# Redesigning a minibinder against a RelE/ParE family toxin

The target is a bacterial RelE/ParE family toxin from a type II toxin-antitoxin system: MKLVIAEPAARDLAAIVDYVALDDPVAAERVFRGIVQAAERLTDFPALGHPGRHPETRELNLAGLPYLIVYQVGAGAVTILAVFHTSRDLVRALRDRMQKGS

The starting design is a 93-residue minibinder: DIERLVRRLERLLRRNGVRGIPLNFDVDEDEDDEDREEERALAILRMRVDLYRRIYRRARRVIRDPRARRRLFRELAPILRDLFRAIRRAYRQ

Backbone model:
Amino acid sequence: MKLVIAEPAARDLAAIVDYVALDDPVAAERVFRGIVQAAERLTDFPALGHPGRHPETRELNLAGLPYLIVYQVGAGAVTILAVFHTSRDLVRALRDRMQKGS
Amino acid sequence: DIERLVRRLERLLRRNGVRGIPLNFDVDEDEDDEDREEERALAILRMRVDLYRRIYRRARRVIRDPRARRRLFRELAPILRDLFRAIRRAYRQ
Repeated sequence: MKLVIAEPAARDLAAIVDYVALDDPVAAERVFRGIVQAAERLTDFPALGHPGRHPETRELNLAGLPYLIVYQVGAGAVTILAVFHTSRDLVRALRDRMQKGS
Repeated sequence: DIERLVRRLERLLRRNGVRGIPLNFDVDEDEDDEDREEERALAILRMRVDLYRRIYRRARRVIRDPRARRRLFRELAPILRDLFRAIRRAYRQ
């Protein structure tokens, strides 16, 4: 399966990298790599996460990192829709993201 | 526009004593496949992360004060955001 990063999720990743790099640029690389590796595993194991809060989505909590990947499984591709820090109000964050539409 | 942002970045780095960071971005090779376009977003993010890492390695050597390094990275972030947005747009034309 292919891994697809939706534009909003790419913006999420960029913001995470920028934020972490302010305090620890080495940690920014580790965080980025950890998120990407988790996302890549979803192409082999798309059921690894759990059914998401939003219809037709799934969510994966990352081990060892405070992030949640929101994704969708299609015919031949896993699409990353969002990456949220788990300290956020995830119900509200996801609702706001999905109401912005496609 | 990319060229202007690269010059801003070079000026900021030089002003802080950080030199020798390669700033060429190889971005125009396979744009005709829409699936390839979405994979390109990840490649561009990787370029951004790698650039942060390279700048930090050099900055640790020449800027001993952690507050000064943090200030540099605070100034870098908006330039890099604009730069990588411009690089992304160049792919999408």

The site is mostly helical, with a hydrophobic stretch formed by the target's Leu13, Ala14, Val17, Phe32 and Val36, bordered by its acidic Glu7, Asp18, Asp23 and Glu29. The binder lays its second helix along this stretch, while its third helix reaches the target's Glu7, Leu22, Asp23 and Pro25. All structures and outcomes here are computed, not measured.

Each round mutates the current lead, the best binder so far, which at first is the starting design.

## Round 1: phenylalanine in place of Tyr56, tyrosine in place of Phe73

Both original rings rest on the target's Pro25, Tyr56 from the second helix and Phe73 from the third, and Tyr56 also meets target Val26. The modelled interface deteriorates. Phe56 lies against target Ala21 and Pro25, but Tyr73 leaves the proline and only grazes Ala21 and Leu22. Its added hydroxyl may be awkward to bury, though either mutation could be responsible.

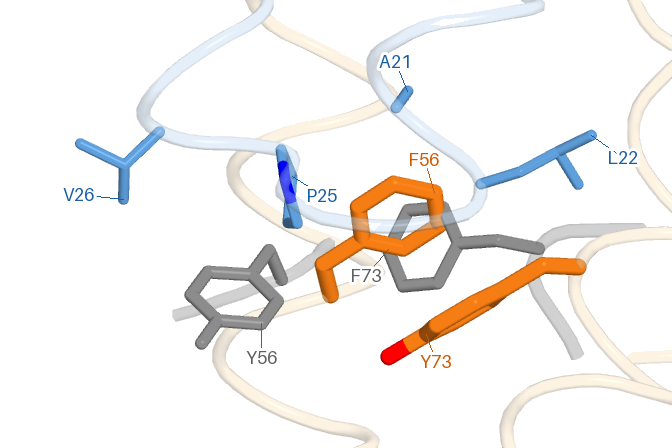
Phenylalanine in place of Tyr56 and tyrosine in place of Phe73, with old side chains gray, new ones orange, and target Ala21, Leu22, Pro25 and Val26 blue. Dashes in these pictures mark polar contacts in a single prediction; the discussion ignores those that don't recur across predictions.

## Round 2: lysine in place of Arg53

Arg53, on the second helix, leans against the target's Glu29 in a salt bridge. The variant ranks about level and is set aside. Lysine makes the same contacts, so either positive side chain seems to serve.

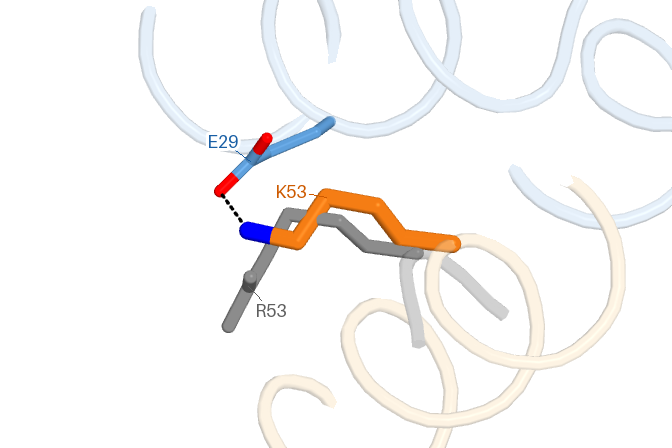
Lysine in place of Arg53, beside target Glu29.

## Round 3: histidine in place of Tyr56

Tyr56 covers the target's Pro25 and Val26. Predicted binding hardly moves, and tyrosine stays. The smaller ring holds the proline but gives up Val26, suggesting that the valine contact adds little.

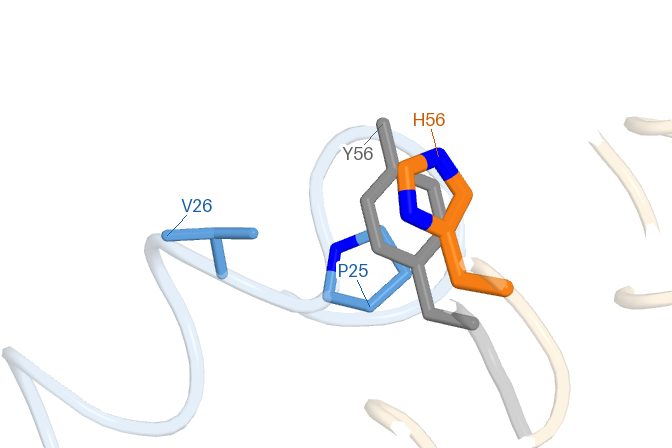
Histidine in place of Tyr56, near target Pro25 and Val26.

## Round 4: isoleucine in place of Ala41

Ala41, early in the second helix, just brushes the target's Ala10. The mutation is expected to enhance affinity and enters the current lead. Ile41 lightly touches target Ile5 and Ala10, and the binder's Leu42 gains Ile5, although Leu45 and Arg53 lose some packing. The larger hydrophobic group probably fills space beside the target's strand.

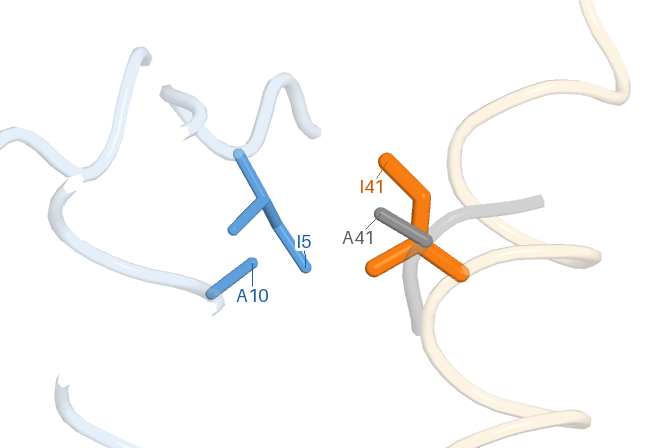
Isoleucine in place of Ala41, with target Ile5 and Ala10.

## Round 5: lysine in place of Arg53

In the current lead, Arg53 pairs with the target's Glu29 without packing against it. The ranking is essentially unchanged, so arginine remains. Lysine keeps the salt bridge and restores the packing, apparently to little effect.

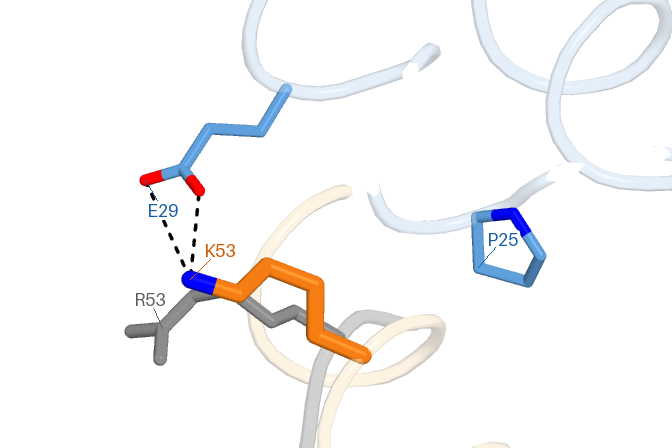
Lysine in place of Arg53, with target Pro25 and Glu29.

## Round 6: alanine in place of Glu38, isoleucine in place of Leu42

On the second helix, Glu38 lies along the target's strand at Leu3, Val4 and Ile5, while Leu42 meets its Ile5 and Val36. The modelled interface improves, and both mutations are kept. Ala38 retains Leu3 and Ile5, Ile42 keeps leucine's partners, and the binder's Ile41 settles onto Ile5. Together, removing a charge and reshaping a neighbour may let these nonpolar surfaces fit more closely.

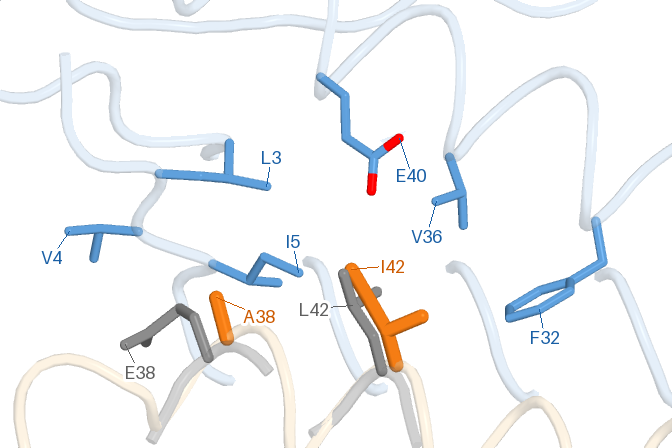
Alanine in place of Glu38 and isoleucine in place of Leu42, with target Leu3, Val4, Ile5, Phe32 and Val36.

## Round 7: isoleucine in place of Tyr52, leucine in place of Arg88

Tyr52, on the second helix, spans the target's Val17, Asp18 and Ala21 and hydrogen-bonds to Asp18. Arg88, on the third, pairs with target Glu7. This variant is predicted to bind far worse. Ile52 touches target Ala21 and Pro25, and Leu88 finds no steady partner. Aliphatic side chains can make neither polar interaction, and those losses, along with the ring's packing, plausibly explain the drop.

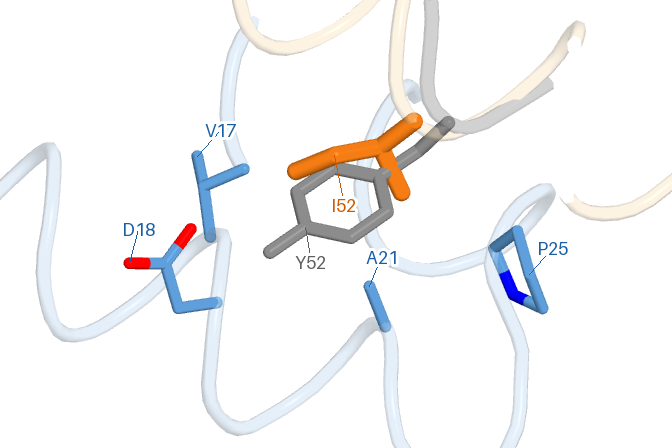
Isoleucine in place of Tyr52, with target Val17, Asp18, Ala21 and Pro25.

## Round 8: asparagine in place of Asp35

Asp35 sits in a binder loop, salt-bridged to the target's Lys2. Expected affinity is much the same, and the current lead stands. Asn35 hydrogen-bonds to that lysine, so a neutral polar partner appears sufficient.

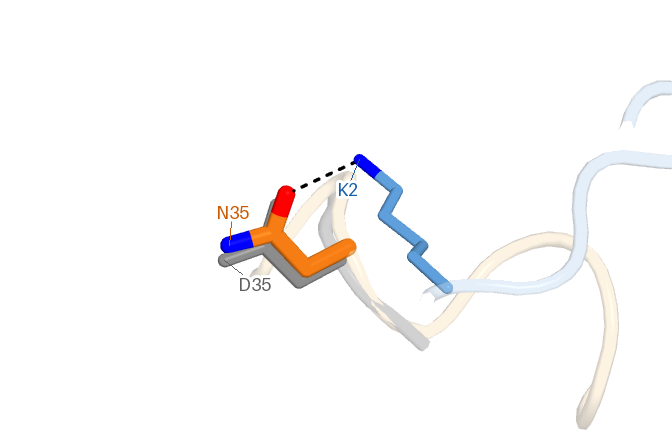
Asparagine in place of Asp35, beside target Lys2.

## Round 9: leucine in place of Arg46, lysine in place of Arg53

Arg46, midway along the second helix, rests on the target's Phe32, and Arg53 on its Glu29. The pair ranks higher and is carried forward. Leu46 contacts target Phe32 and Arg33, while Lys53 touches Pro25 and forms a salt bridge with Glu29. Lysine alone made no difference earlier, which points toward leucine, though it is not tested separately. It may suit the aromatic surface while removing a positive charge near Arg33.

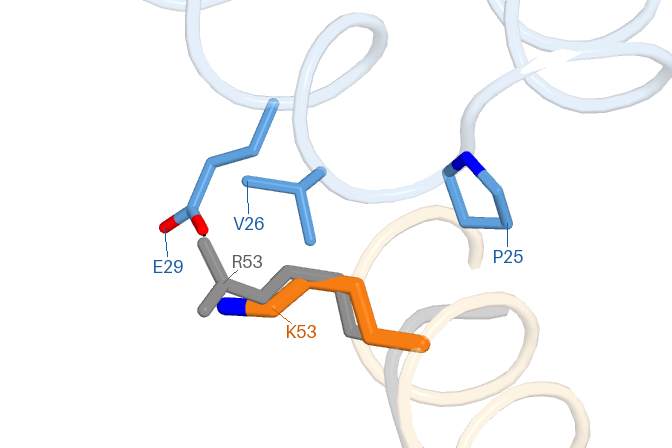
Lysine in place of Arg53, with target Pro25, Val26 and Glu29.

## Round 10: isoleucine in place of Val49, valine in place of Ala77

Val49 sits centrally against the target's Val17 and Glu29, and Ala77, on the third helix, meets its Asp18. The result is predicted to bind better and becomes the current lead. Those contacts persist, with Ile49 adding target Phe32 and Val77 adding Leu22. Each slightly larger side chain could fill a gap, but their contributions cannot be separated.

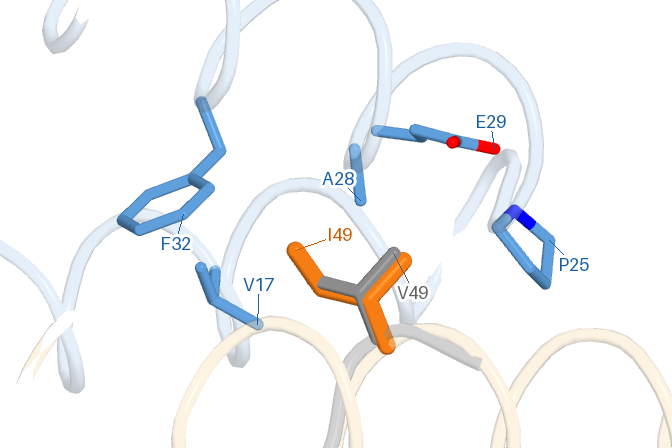
Isoleucine in place of Val49, with target Val17, Glu29 and Phe32.

## Round 11: histidine in place of Tyr56, arginine in place of Glu75

Tyr56 now touches the target's Pro25, whereas Glu75, on the third helix, has no steady partner. The ranking barely shifts, and neither mutation is kept. His56 meets target Asp23 and Pro25 and hydrogen-bonds to the Ala21 backbone, while Arg75 stays unengaged. Gains may be offset nearby: the binder's Arg70 and Arg74 pick up target Leu22, but Val77 loses it and Phe73 leaves Pro25.

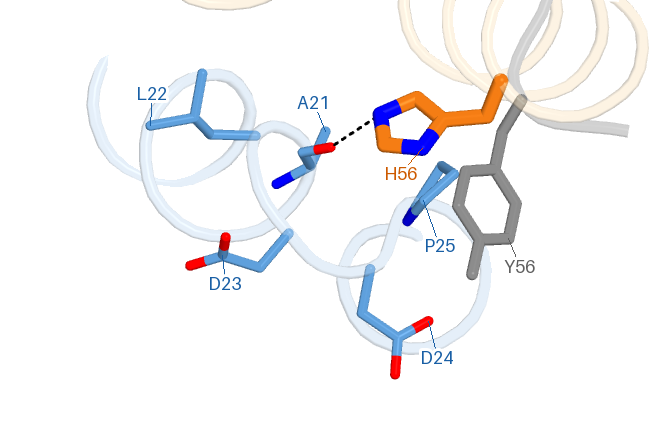
Histidine in place of Tyr56, with target Ala21 through Pro25.

## Round 12: histidine in place of Tyr52, tyrosine in place of Arg88

Tyr52 covers the target's Val17, Asp18 and Ala21, and Arg88 pairs with its Glu7. These mutations are expected to reduce affinity. His52 keeps Ala21 and the hydrogen bond to Asp18 but loses the remaining packing, hinting that the bond alone is insufficient. However, Tyr88 makes no lasting contact and the binder's Arg92 also loses its salt bridge to Glu7, so the cost may be shared.

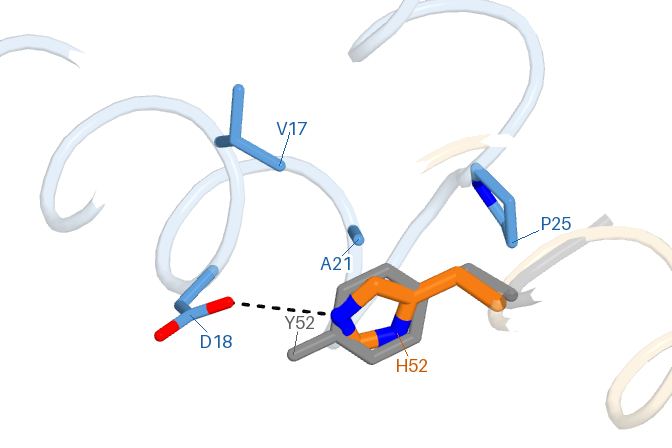
Histidine in place of Tyr52, with target Val17, Asp18 and Ala21.

## Round 13: histidine in place of Tyr56, valine in place of Arg58

Tyr56 lies on the target's Pro25, while Arg58, on the same helix, is outside the interface. Predicted binding holds steady, leaving the current lead in place. His56 keeps the proline and Val58 finds no partner. The binder's Tyr52 gains Pro25 as Phe73 loses it, perhaps an even trade.

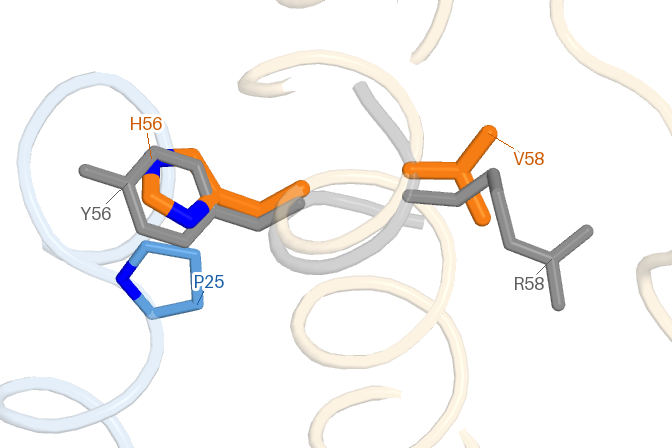
Histidine in place of Tyr56 and valine in place of Arg58, with target Pro25.

## Round 14: tyrosine in place of Leu46, leucine in place of Arg88

Leu46 contacts the target's Phe32 and Arg33, and Arg88 bridges to its Glu7. The variant ranks alongside the current lead and is not adopted. Tyr46 keeps leucine's partners, while Leu88 drops the salt bridge. Unless Tyr46 compensates, that bridge is dispensable, which implicates the loss of Tyr52 in rounds 7 and 12.

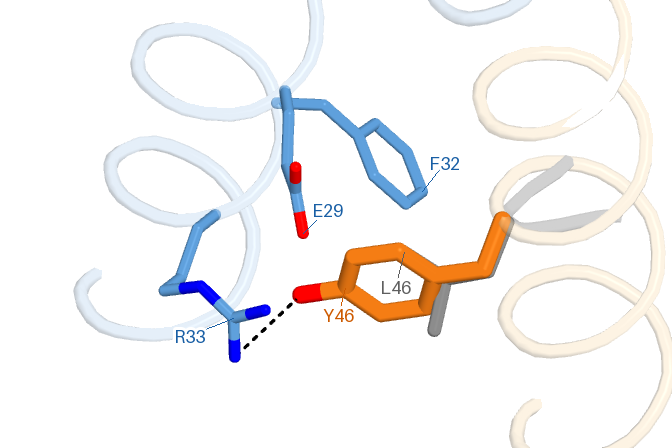
Tyrosine in place of Leu46, with target Glu29, Phe32 and Arg33.

## Round 15: proline in place of Asp82

Asp82, in the third helix, makes no sustained contact with the target. The modelled interface is about as good as before, and aspartate stays. Pro82 is likewise unengaged, and the binder's Val77 slips off target Leu22. Proline usually strains a helix, and the contacts do not explain its tolerance here.

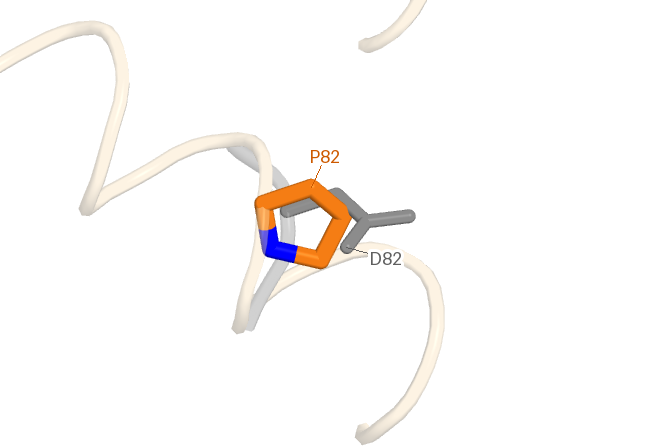
Proline in place of Asp82, with no target residue close enough to draw.

## Round 16: asparagine in place of Ile49, aspartate in place of Phe73

Ile49 nestles among the target's Val17, Glu29 and Phe32, and Phe73 rests on its Pro25. The variant ranks far lower. It cannot be placed reliably on the target, so its contacts are unknown. Burying polar groups at hydrophobic positions is probably costly, especially a carboxylate near an acidic surface, but either mutation could dominate.

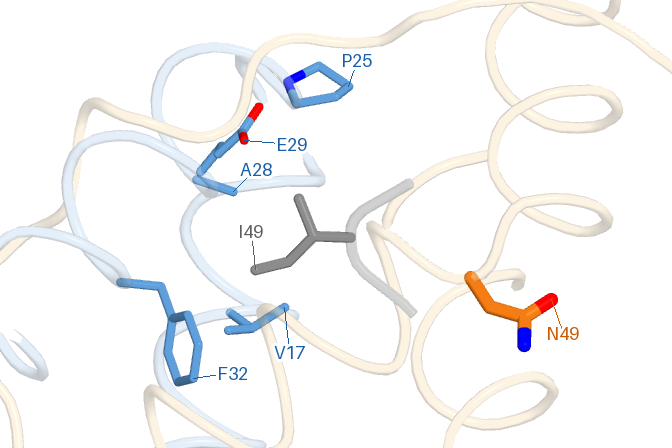
Asparagine in place of Ile49, laid onto the earlier design's pose, with target Val17, Glu29 and Phe32.

## Round 17: alanine in place of both Glu37 and Ile49

Glu37, early in the second helix, sits near the target's like-charged Glu7, while Ile49 touches its Val17, Glu29 and Phe32. Expected affinity changes little, and neither mutation is retained. Ala37 has no steady partner, and Ala49 meets only target Ala28 and Glu29. Relief of repulsion may balance the lost packing, or position 49 may simply tolerate a small nonpolar residue.

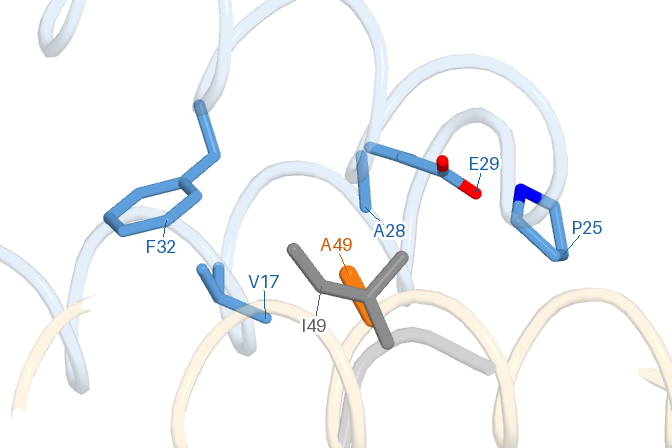
Alanine in place of Ile49, with target Val17, Ala28, Glu29 and Phe32.

## The final design and what the target wants

The best design overall comes from round 10: DIERLVRRLERLLRRNGVRGIPLNFDVDEDEDDEDREAERIIAILLMRIDLYKRIYRRARRVIRDPRARRRLFRELVPILRDLFRAIRRAYRQ

It ranks far higher than the start and has a confidently predicted interface. Its new residues are Ala38, Ile41, Ile42, Leu46, Ile49, Lys53 and Val77.

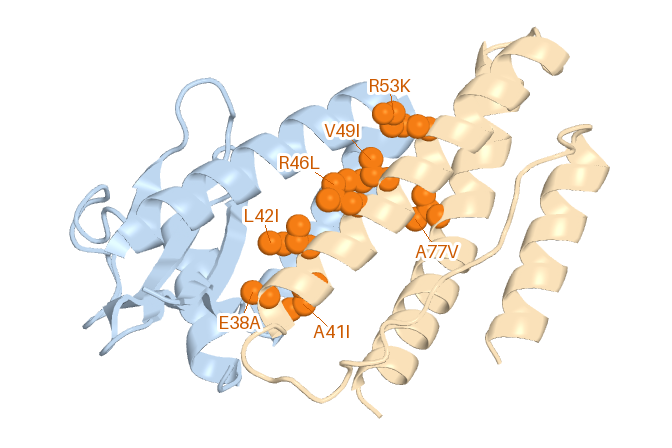
The final complex, with the target pale blue, the binder pale orange, and side chains that differ from the start as orange spheres.

The predictions favor a continuous nonpolar face on the binder's second helix. Alanine at 38 and isoleucines at 41 and 42 fit around the target's Ile5, while hydrophobic side chains at 45, 46 and 49 surround its Phe32. At 52 they favor tyrosine, which both covers target Val17 and hydrogen-bonds to Asp18. From the third helix, Phe73 and Val77 extend the packing to the target's Pro25 and Leu22.

Around this core, the binder's positive charges meet the target's acids: Arg48 and Arg81 with Asp18, Lys53 with Glu29, Arg70 with Asp23, and Arg88 and Arg92 with Glu7. The rim looks forgiving where it is varied, accepting arginine or lysine at 53, histidine at 56 and asparagine at 35. The changes to avoid, each inferred from paired mutations, are shrinking Tyr52 and introducing polar groups at 49 and 73.